Researcher: The target is 3-oxoacyl-[acyl-carrier-protein] reductase from the Terrabacteria group.

Target sequence: MRKQEYGKIVNISSTSSWGNMGQANYSAAKTGVIGLTRTLAKENGAKNITVNAIAPGQIDTDMTRNIPENIKMMGIMLTPAGRMGNPSEVASVVSFLASDDSSFVNGECISVSGGFLMP

Starting minibinder: MSDDDSDEPTIYISSGSKKAAEDFIKEAKELAKDKDLDKKLRIRITETPEGRYMVMIKFPEDGLSEEEILELLDKLAKLFLKVIKKAKKKSS

Structure prediction before any mutation:
């Protein structure tokens, strides 16, 4: 069985979903990582390499315990799923984008957010 | 095991070549020294059940502008692309 040589790159956007920076900064960071991801994917698509990104929403991590409770609850209210995501829910998408299962997914940004920041 | 810090800028790369993954880590550490970030990077390598090697690099955004973060992600991605291209030549 012939092995296919390939590389996978997964970028995770800036951390500004919560805390000091709010929704506008989350959108700006997501836009930035999308642009980078698409450029790299376009430049390397013929080389059996995929470049994709994840924009996480509000995820229940050890770090979110440092966010003021009112800010945390505002994030949940803005999330149609009505809850924070689990770290495993992000990790599953990373695993998918880093595997052969996603070989035709290239230049995409997947929001793992429970619907957060929908217009 | 979980991602304990989904708020930090992160790049994951995946390669079927352990040497390519290790060479990428080496090159990434050299890049970090040039940018005064070498003490702040968190680097982890994991072998997946499928026999691939996944490298995670997390870095704090503390003291970096959004443009600098994107530039660093770009440079790390390009380092990996260079390393994997070299590895493909050797396996031909």
């Amino acid at each position: 069985m012939r092995k296919q040589e390939y590389g996978k790159i997964v970028n995770i956007s800036s951390t500004s979903s919560w805390g000091n920076m709010g929704q506008a900064n989350y959108s700006a960071a997501k836009t930035g990582v999308i642009g980078l991801t698409r450029t790299l994917a376009k430049e390397n698509g013929a080389k059996n390499i995929t470049v994709n990104a994840i924009a996480p929403g509000q995820i229940d991590t050890d770090m979110t315990r440092n966010i003021p409770e009112n800010i945390k609850m505002m994030g949940i209210m803005l999330t149609p799923a009505g809850r924070m995501g689990n770290p495993s829910e992000v990790a599953s998408v990373v695993s998918f984008l880093a595997s052969d299962d996603s070989s035709f997914v290239n230049g995409e940004c997947i929001s793992v957010s429970g619907g957060f920041l929908m217009p | 095991m979980s991602d304990d810090d989904s708020d930090e800028p992160t790049i994951y790369i995946s390669s079927g070549s352990k040497k390519a993954a290790e060479d990428f880590i080496k090159e990434a550490k050299e890049l970090a020294k040039d940018k005064d970030l070498d003490k702040k990077l968190r680097i982890r390598i994991t072998e997946t059940p499928e026999g691939r090697y996944m490298v995670m690099i997390k870095f704090p955004e503390d003291g970096l502008s959004e443009e600098e973060i994107l530039e660093l992600l770009d440079k790390l991605a390009k380092l990996f692309l260079k390393v994997i291209k070299k590895a493909k030549k050797k396996s031909s």

Modeller: All structures here are computed, and every statement about binding comes from a prediction, not a measurement.

Researcher: Binder R52 rests on target Y6 and hydrogen-bonds to its backbone, while binder L73 grazes target N11 and L36. What does R52H+L73V do?

Modeller: Predicted binding is weaker, so the start remains the working design. Histidine still bonds to target Y6, and valine packs against N11 and L36. Small contact losses elsewhere don't reveal which substitution is responsible.

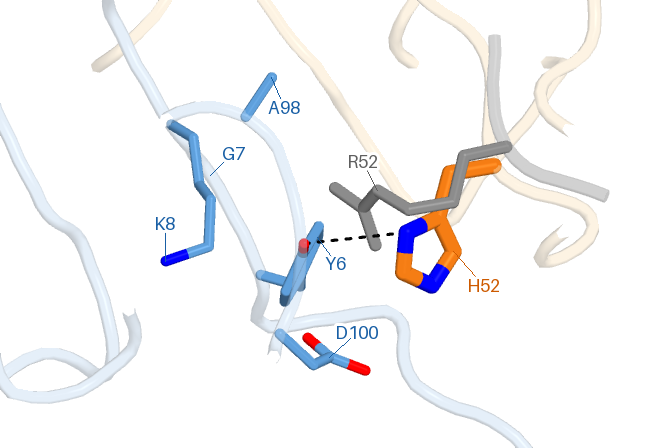
R52H near target Y6, K8 and D100, with the old side chain gray, the new one orange and target residues blue. Here and below, any dashes link polar atoms that lie close in one sampled model; some don't hold up in repeat predictions, and the text doesn't count them.

Researcher: Binder S15 only brushes target Y6. How about S15L?

Modeller: It is predicted to destabilize the complex. Leucine finds no steady partner, and binder E61 loses its hydrogen bond to target S14. The extra bulk may shift the binder without burying anything useful.

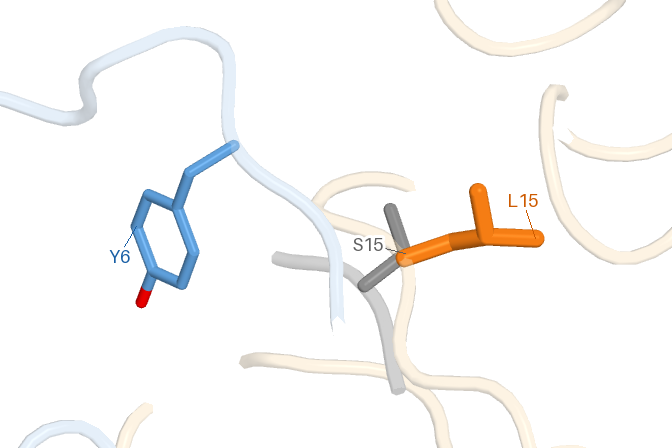
S15L beside target Y6.

Researcher: And R52K, at the binder arginine that meets target Y6?

Modeller: The predicted effect is neutral. Lysine keeps the packing but drops the hydrogen bond, suggesting that bond is dispensable.

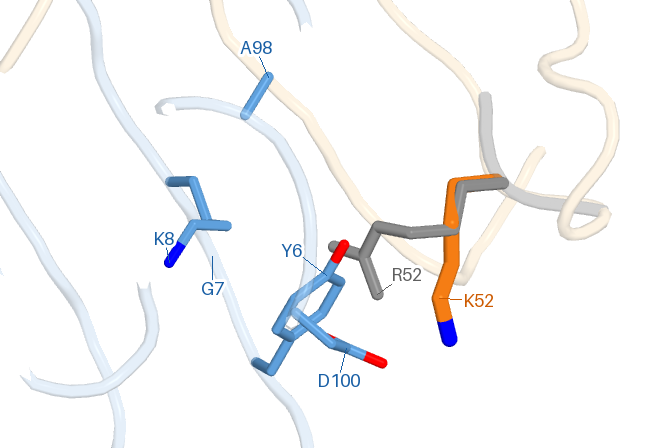
R52K near target Y6, K8 and D100.

Researcher: Binder E8 has no steady contact, while binder K88 lies against target E5 and bonds to the backbone of target K47. What about E8S+K88F?

Modeller: Predicted binding is about the same. Serine grazes target S14, and phenylalanine covers target E5, Y6 and I49. The added packing may just offset lost hydrogen bonds.

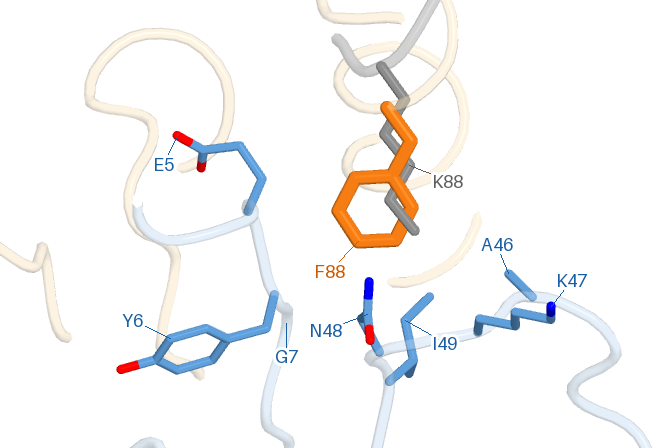
K88F among target E5, Y6, K47 and I49.

Researcher: In the binder's first strand, T10 packs and pairs backbones with target I12, and I13 lightly touches target K8 and I9. What happens with T10W+I13W?

Modeller: The predicted effect is strongly negative, and the mutant cannot be placed reliably on the target. Either tryptophan, or both, may obstruct the close approach that strand pairing needs.

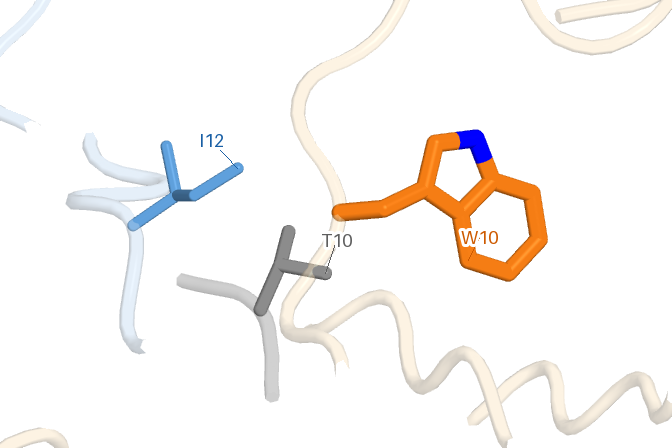
T10W beside target I12.

Researcher: S6N+I13S changes that same binder isoleucine and a loop serine skimming target T61. Does it matter?

Modeller: Predicted binding hardly changes. Asparagine brushes target T15 and T61, and serine brushes K8. The binder's I13 side chain seems to contribute little.

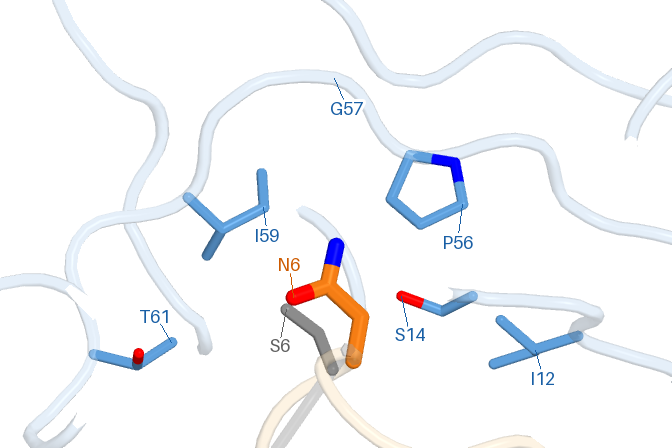
S6N near target I12, P56 and T61.

Researcher: On the binder's second helix, D74 contacts target L36, and F80 covers target G7 and I9. How does D74M+F80L fare?

Modeller: It is predicted to destabilize the complex severely. No trustworthy binding arrangement emerges, so contacts cannot explain the result or separate the substitutions.

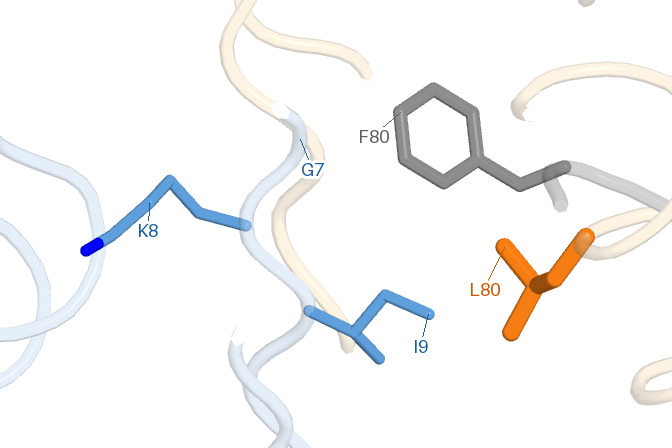
F80L laid onto the earlier design's pose, near target G7, K8 and I9.

Researcher: Binder D3 has no lasting contact, and binder I13 only a faint one. What of D3F+I13M?

Modeller: The predicted effect is negative. Phenylalanine reaches a hydrophobic patch at target P87, V90 and A91, and methionine packs on target I9. Those gains leave the decline unexplained.

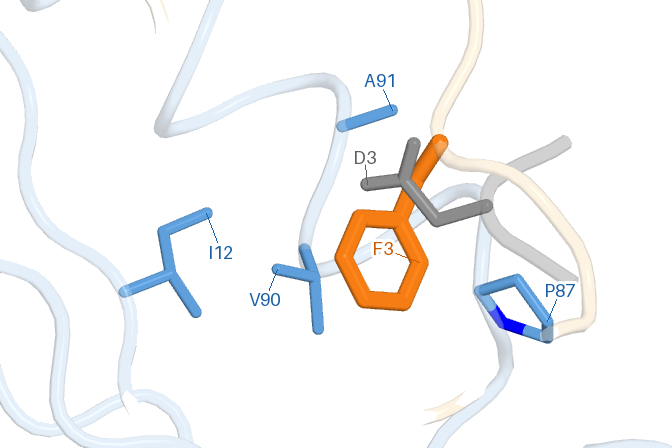
D3F near target P87, V90 and A91.

Researcher: What does T10G do, where binder threonine meets target I12 through both side chain and backbone?

Modeller: It is predicted to stabilize the complex, and becomes the working design. The backbone bond to target I12 survives, and binder E61 gains contacts with target S14 and T15. Removing the side chain may let the neighboring loops settle more comfortably.

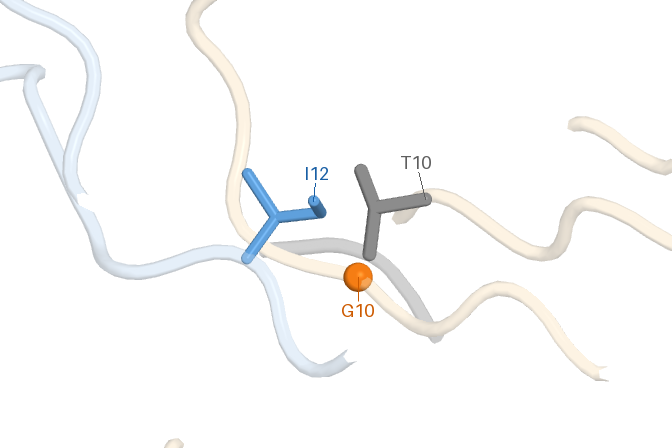
T10G beside target I12.

Researcher: Binder A77, in the second helix, sits against target I9. And A77L?

Modeller: Predicted binding is much weaker. Leucine touches target I9 and L40, but binder L81 loses its contact with I9. A bulky, branched hydrocarbon here probably disturbs the helix's seating.

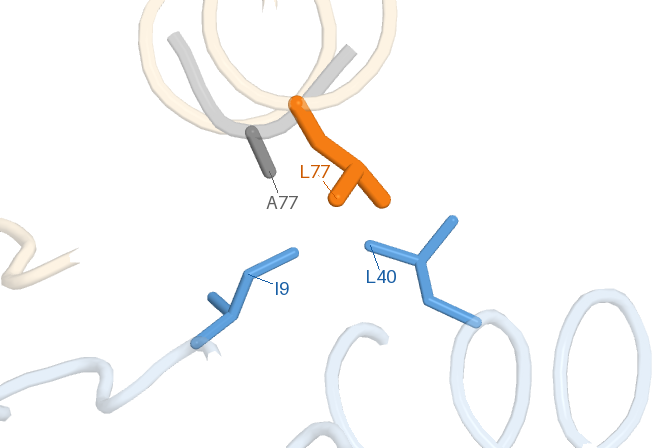
A77L near target I9 and L40.

Researcher: Binder S6 now skims target I12, P56, T61 and P87, and binder L73 rests on target L36. What comes of S6F+L73M?

Modeller: The predicted effect is positive, and both substitutions join the working design. Phenylalanine covers target P87, V90, A91 and V94, while flexible methionine spans N11, V33 and L36. Both plausibly bury more nonpolar surface, though their shares are unknown.

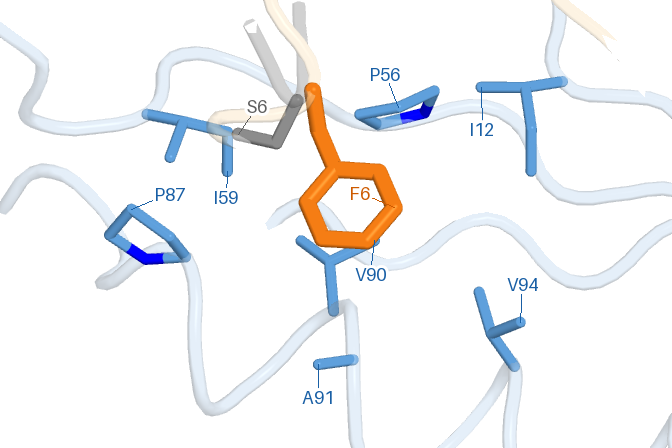
S6F near target P87, V90, A91 and V94.

Researcher: Binder S14 pairs backbones with target K8, packs on K8 and A98, and bonds to the backbone of A98. What if it changes along with that new methionine, in S14E+M73L?

Modeller: This mutant is predicted to destabilize the complex. Glutamate keeps the pairing and packing but loses the bond to target A98, and leucine reaches only target L36. Reduced coverage or a charge beside A98 could be the cost.

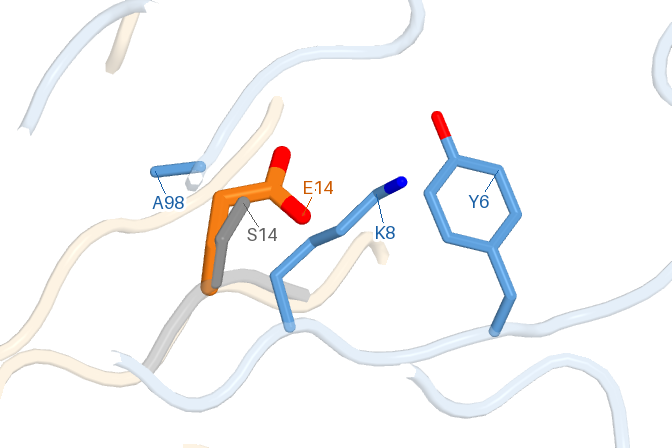
S14E near target Y6, K8 and A98.

Researcher: Binder L70 lies on target G32 and V33, next to where binder M73 meets target N11, V33 and L36. How about L70W+M73Y?

Modeller: Predicted binding is far weaker. Tyrosine keeps methionine's partners and bonds to the backbone of target I12, but tryptophan loses target V33, and the binder's N-terminal loop sheds contacts. The two rings may be too bulky against this target helix.

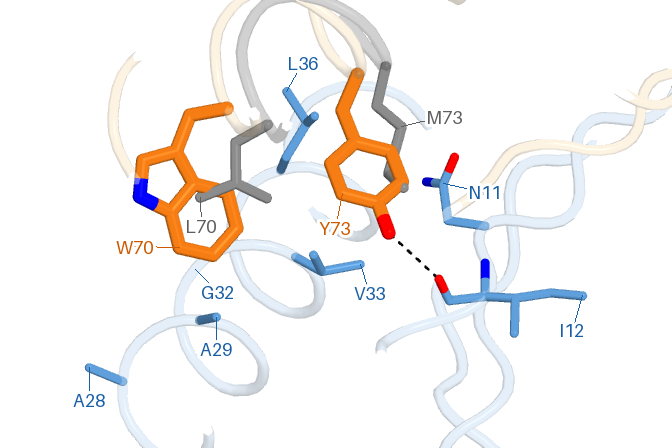
L70W+M73Y near target N11, I12, G32, V33 and L36.

Researcher: Binder D5 now touches target T61, and binder R52 still meets target Y6. What does D5L+R52F give?

Modeller: A negative predicted effect. Leucine has no steady contact, and phenylalanine leaves target Y6 for D100. These fairly polar surroundings may offer hydrophobic side chains little.

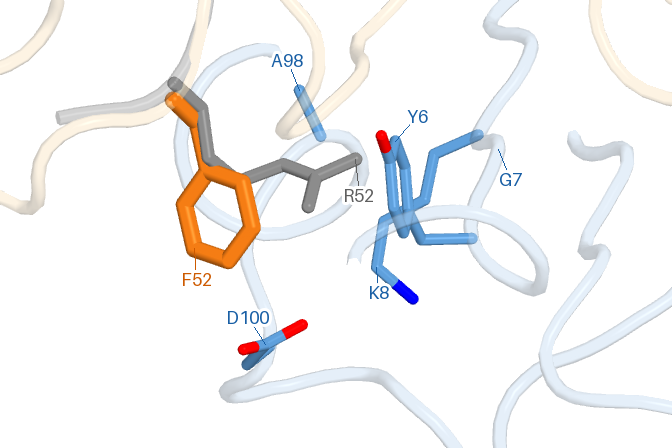
R52F near target Y6, K8 and D100.

Researcher: Binder Y12 pairs backbones with target V10 and packs against target I12 and V94. And Y12L?

Modeller: Predicted binding is essentially unchanged, so tyrosine stays. Leucine keeps the backbone bond and packs on target V10, while binder F6 and M56 take up contact with target I12, perhaps compensating for the ring.

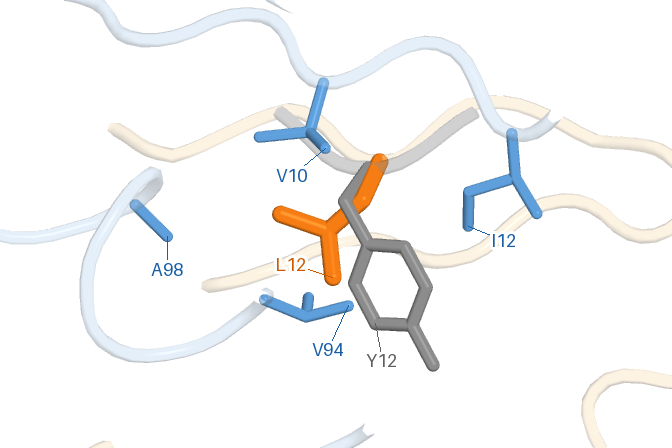
Y12L among target V10, I12, V94 and A98.

Researcher: Binder S14 still meets target K8 and A98, and binder A77 now leans on target L40. What about S14V+A77N?

Modeller: The pair is predicted to stabilize the complex and enters the working design. Valine, which suits strands, keeps the pairing and packing without the bond to target A98. Asparagine touches target I9 and L40, as leucine did, but also hydrogen-bonds to target N11. That polar match may justify its bulk, though neither substitution is isolated.

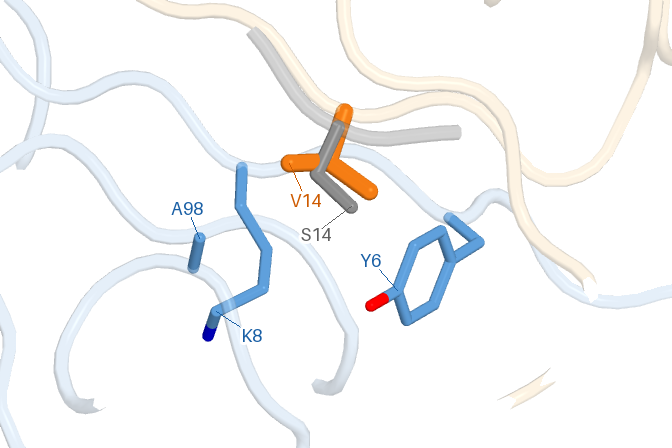
S14V near target Y6, K8 and A98.

Researcher: What does F80L do alone, with the binder's phenylalanine covering target G7 and I9?

Modeller: The predicted effect is sharply negative, so phenylalanine stays. Leucine keeps target I9 but loses G7, and binder K85 loses its bond to target N44. The broad ring probably fills space over the glycine that leucine cannot, which may also explain D74M+F80L.

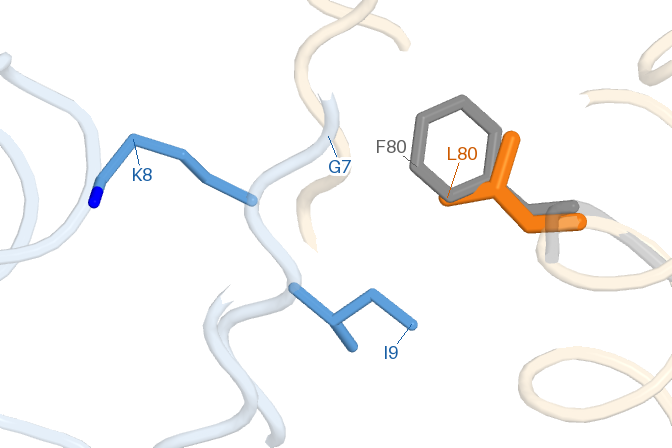
F80L near target G7, K8 and I9.

Researcher: Which design comes out best?

Modeller: The one carrying S6F+T10G+S14V+L73M+A77N, with a confidently modelled interface and much stronger predicted binding than the start.

Final sequence: MSDDDFDEPGIYIVSGSKKAAEDFIKEAKELAKDKDLDKKLRIRITETPEGRYMVMIKFPEDGLSEEEILELMDKLNKLFLKVIKKAKKKSS

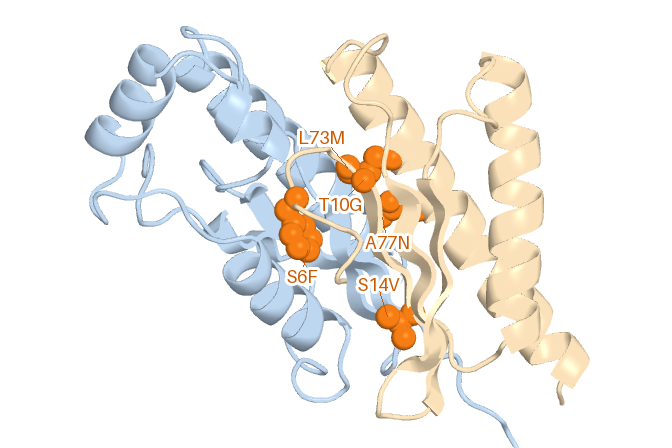
The final complex, with the target pale blue, the binder pale orange and side chains that differ from the start as orange spheres.

Researcher: What does this target want from a binder?

Modeller: The predictions favor a strand whose positions 10, 12 and 14 pair backbones with target I12, V10 and K8. Glycine suits binder position 10, tyrosine or leucine serves at 12, and valine fits at 14.

On the binder's second helix, they most clearly favor keeping F80 over target G7 and I9, with L70 and L81 supplying further packing. They also favor methionine at binder position 73, asparagine at 77 facing target N11, and phenylalanine at 6 on the patch from target P87 to V94. Those three, like V14, each have support only as part of a pair. Binder position 52 accepts arginine or lysine.

They disfavor leucine at binder positions 15, 77 and 80, and paired large aromatics at 10 and 13 or at 70 and 73. Added hydrophobic contact appears useful only where it leaves the strand and helix well seated.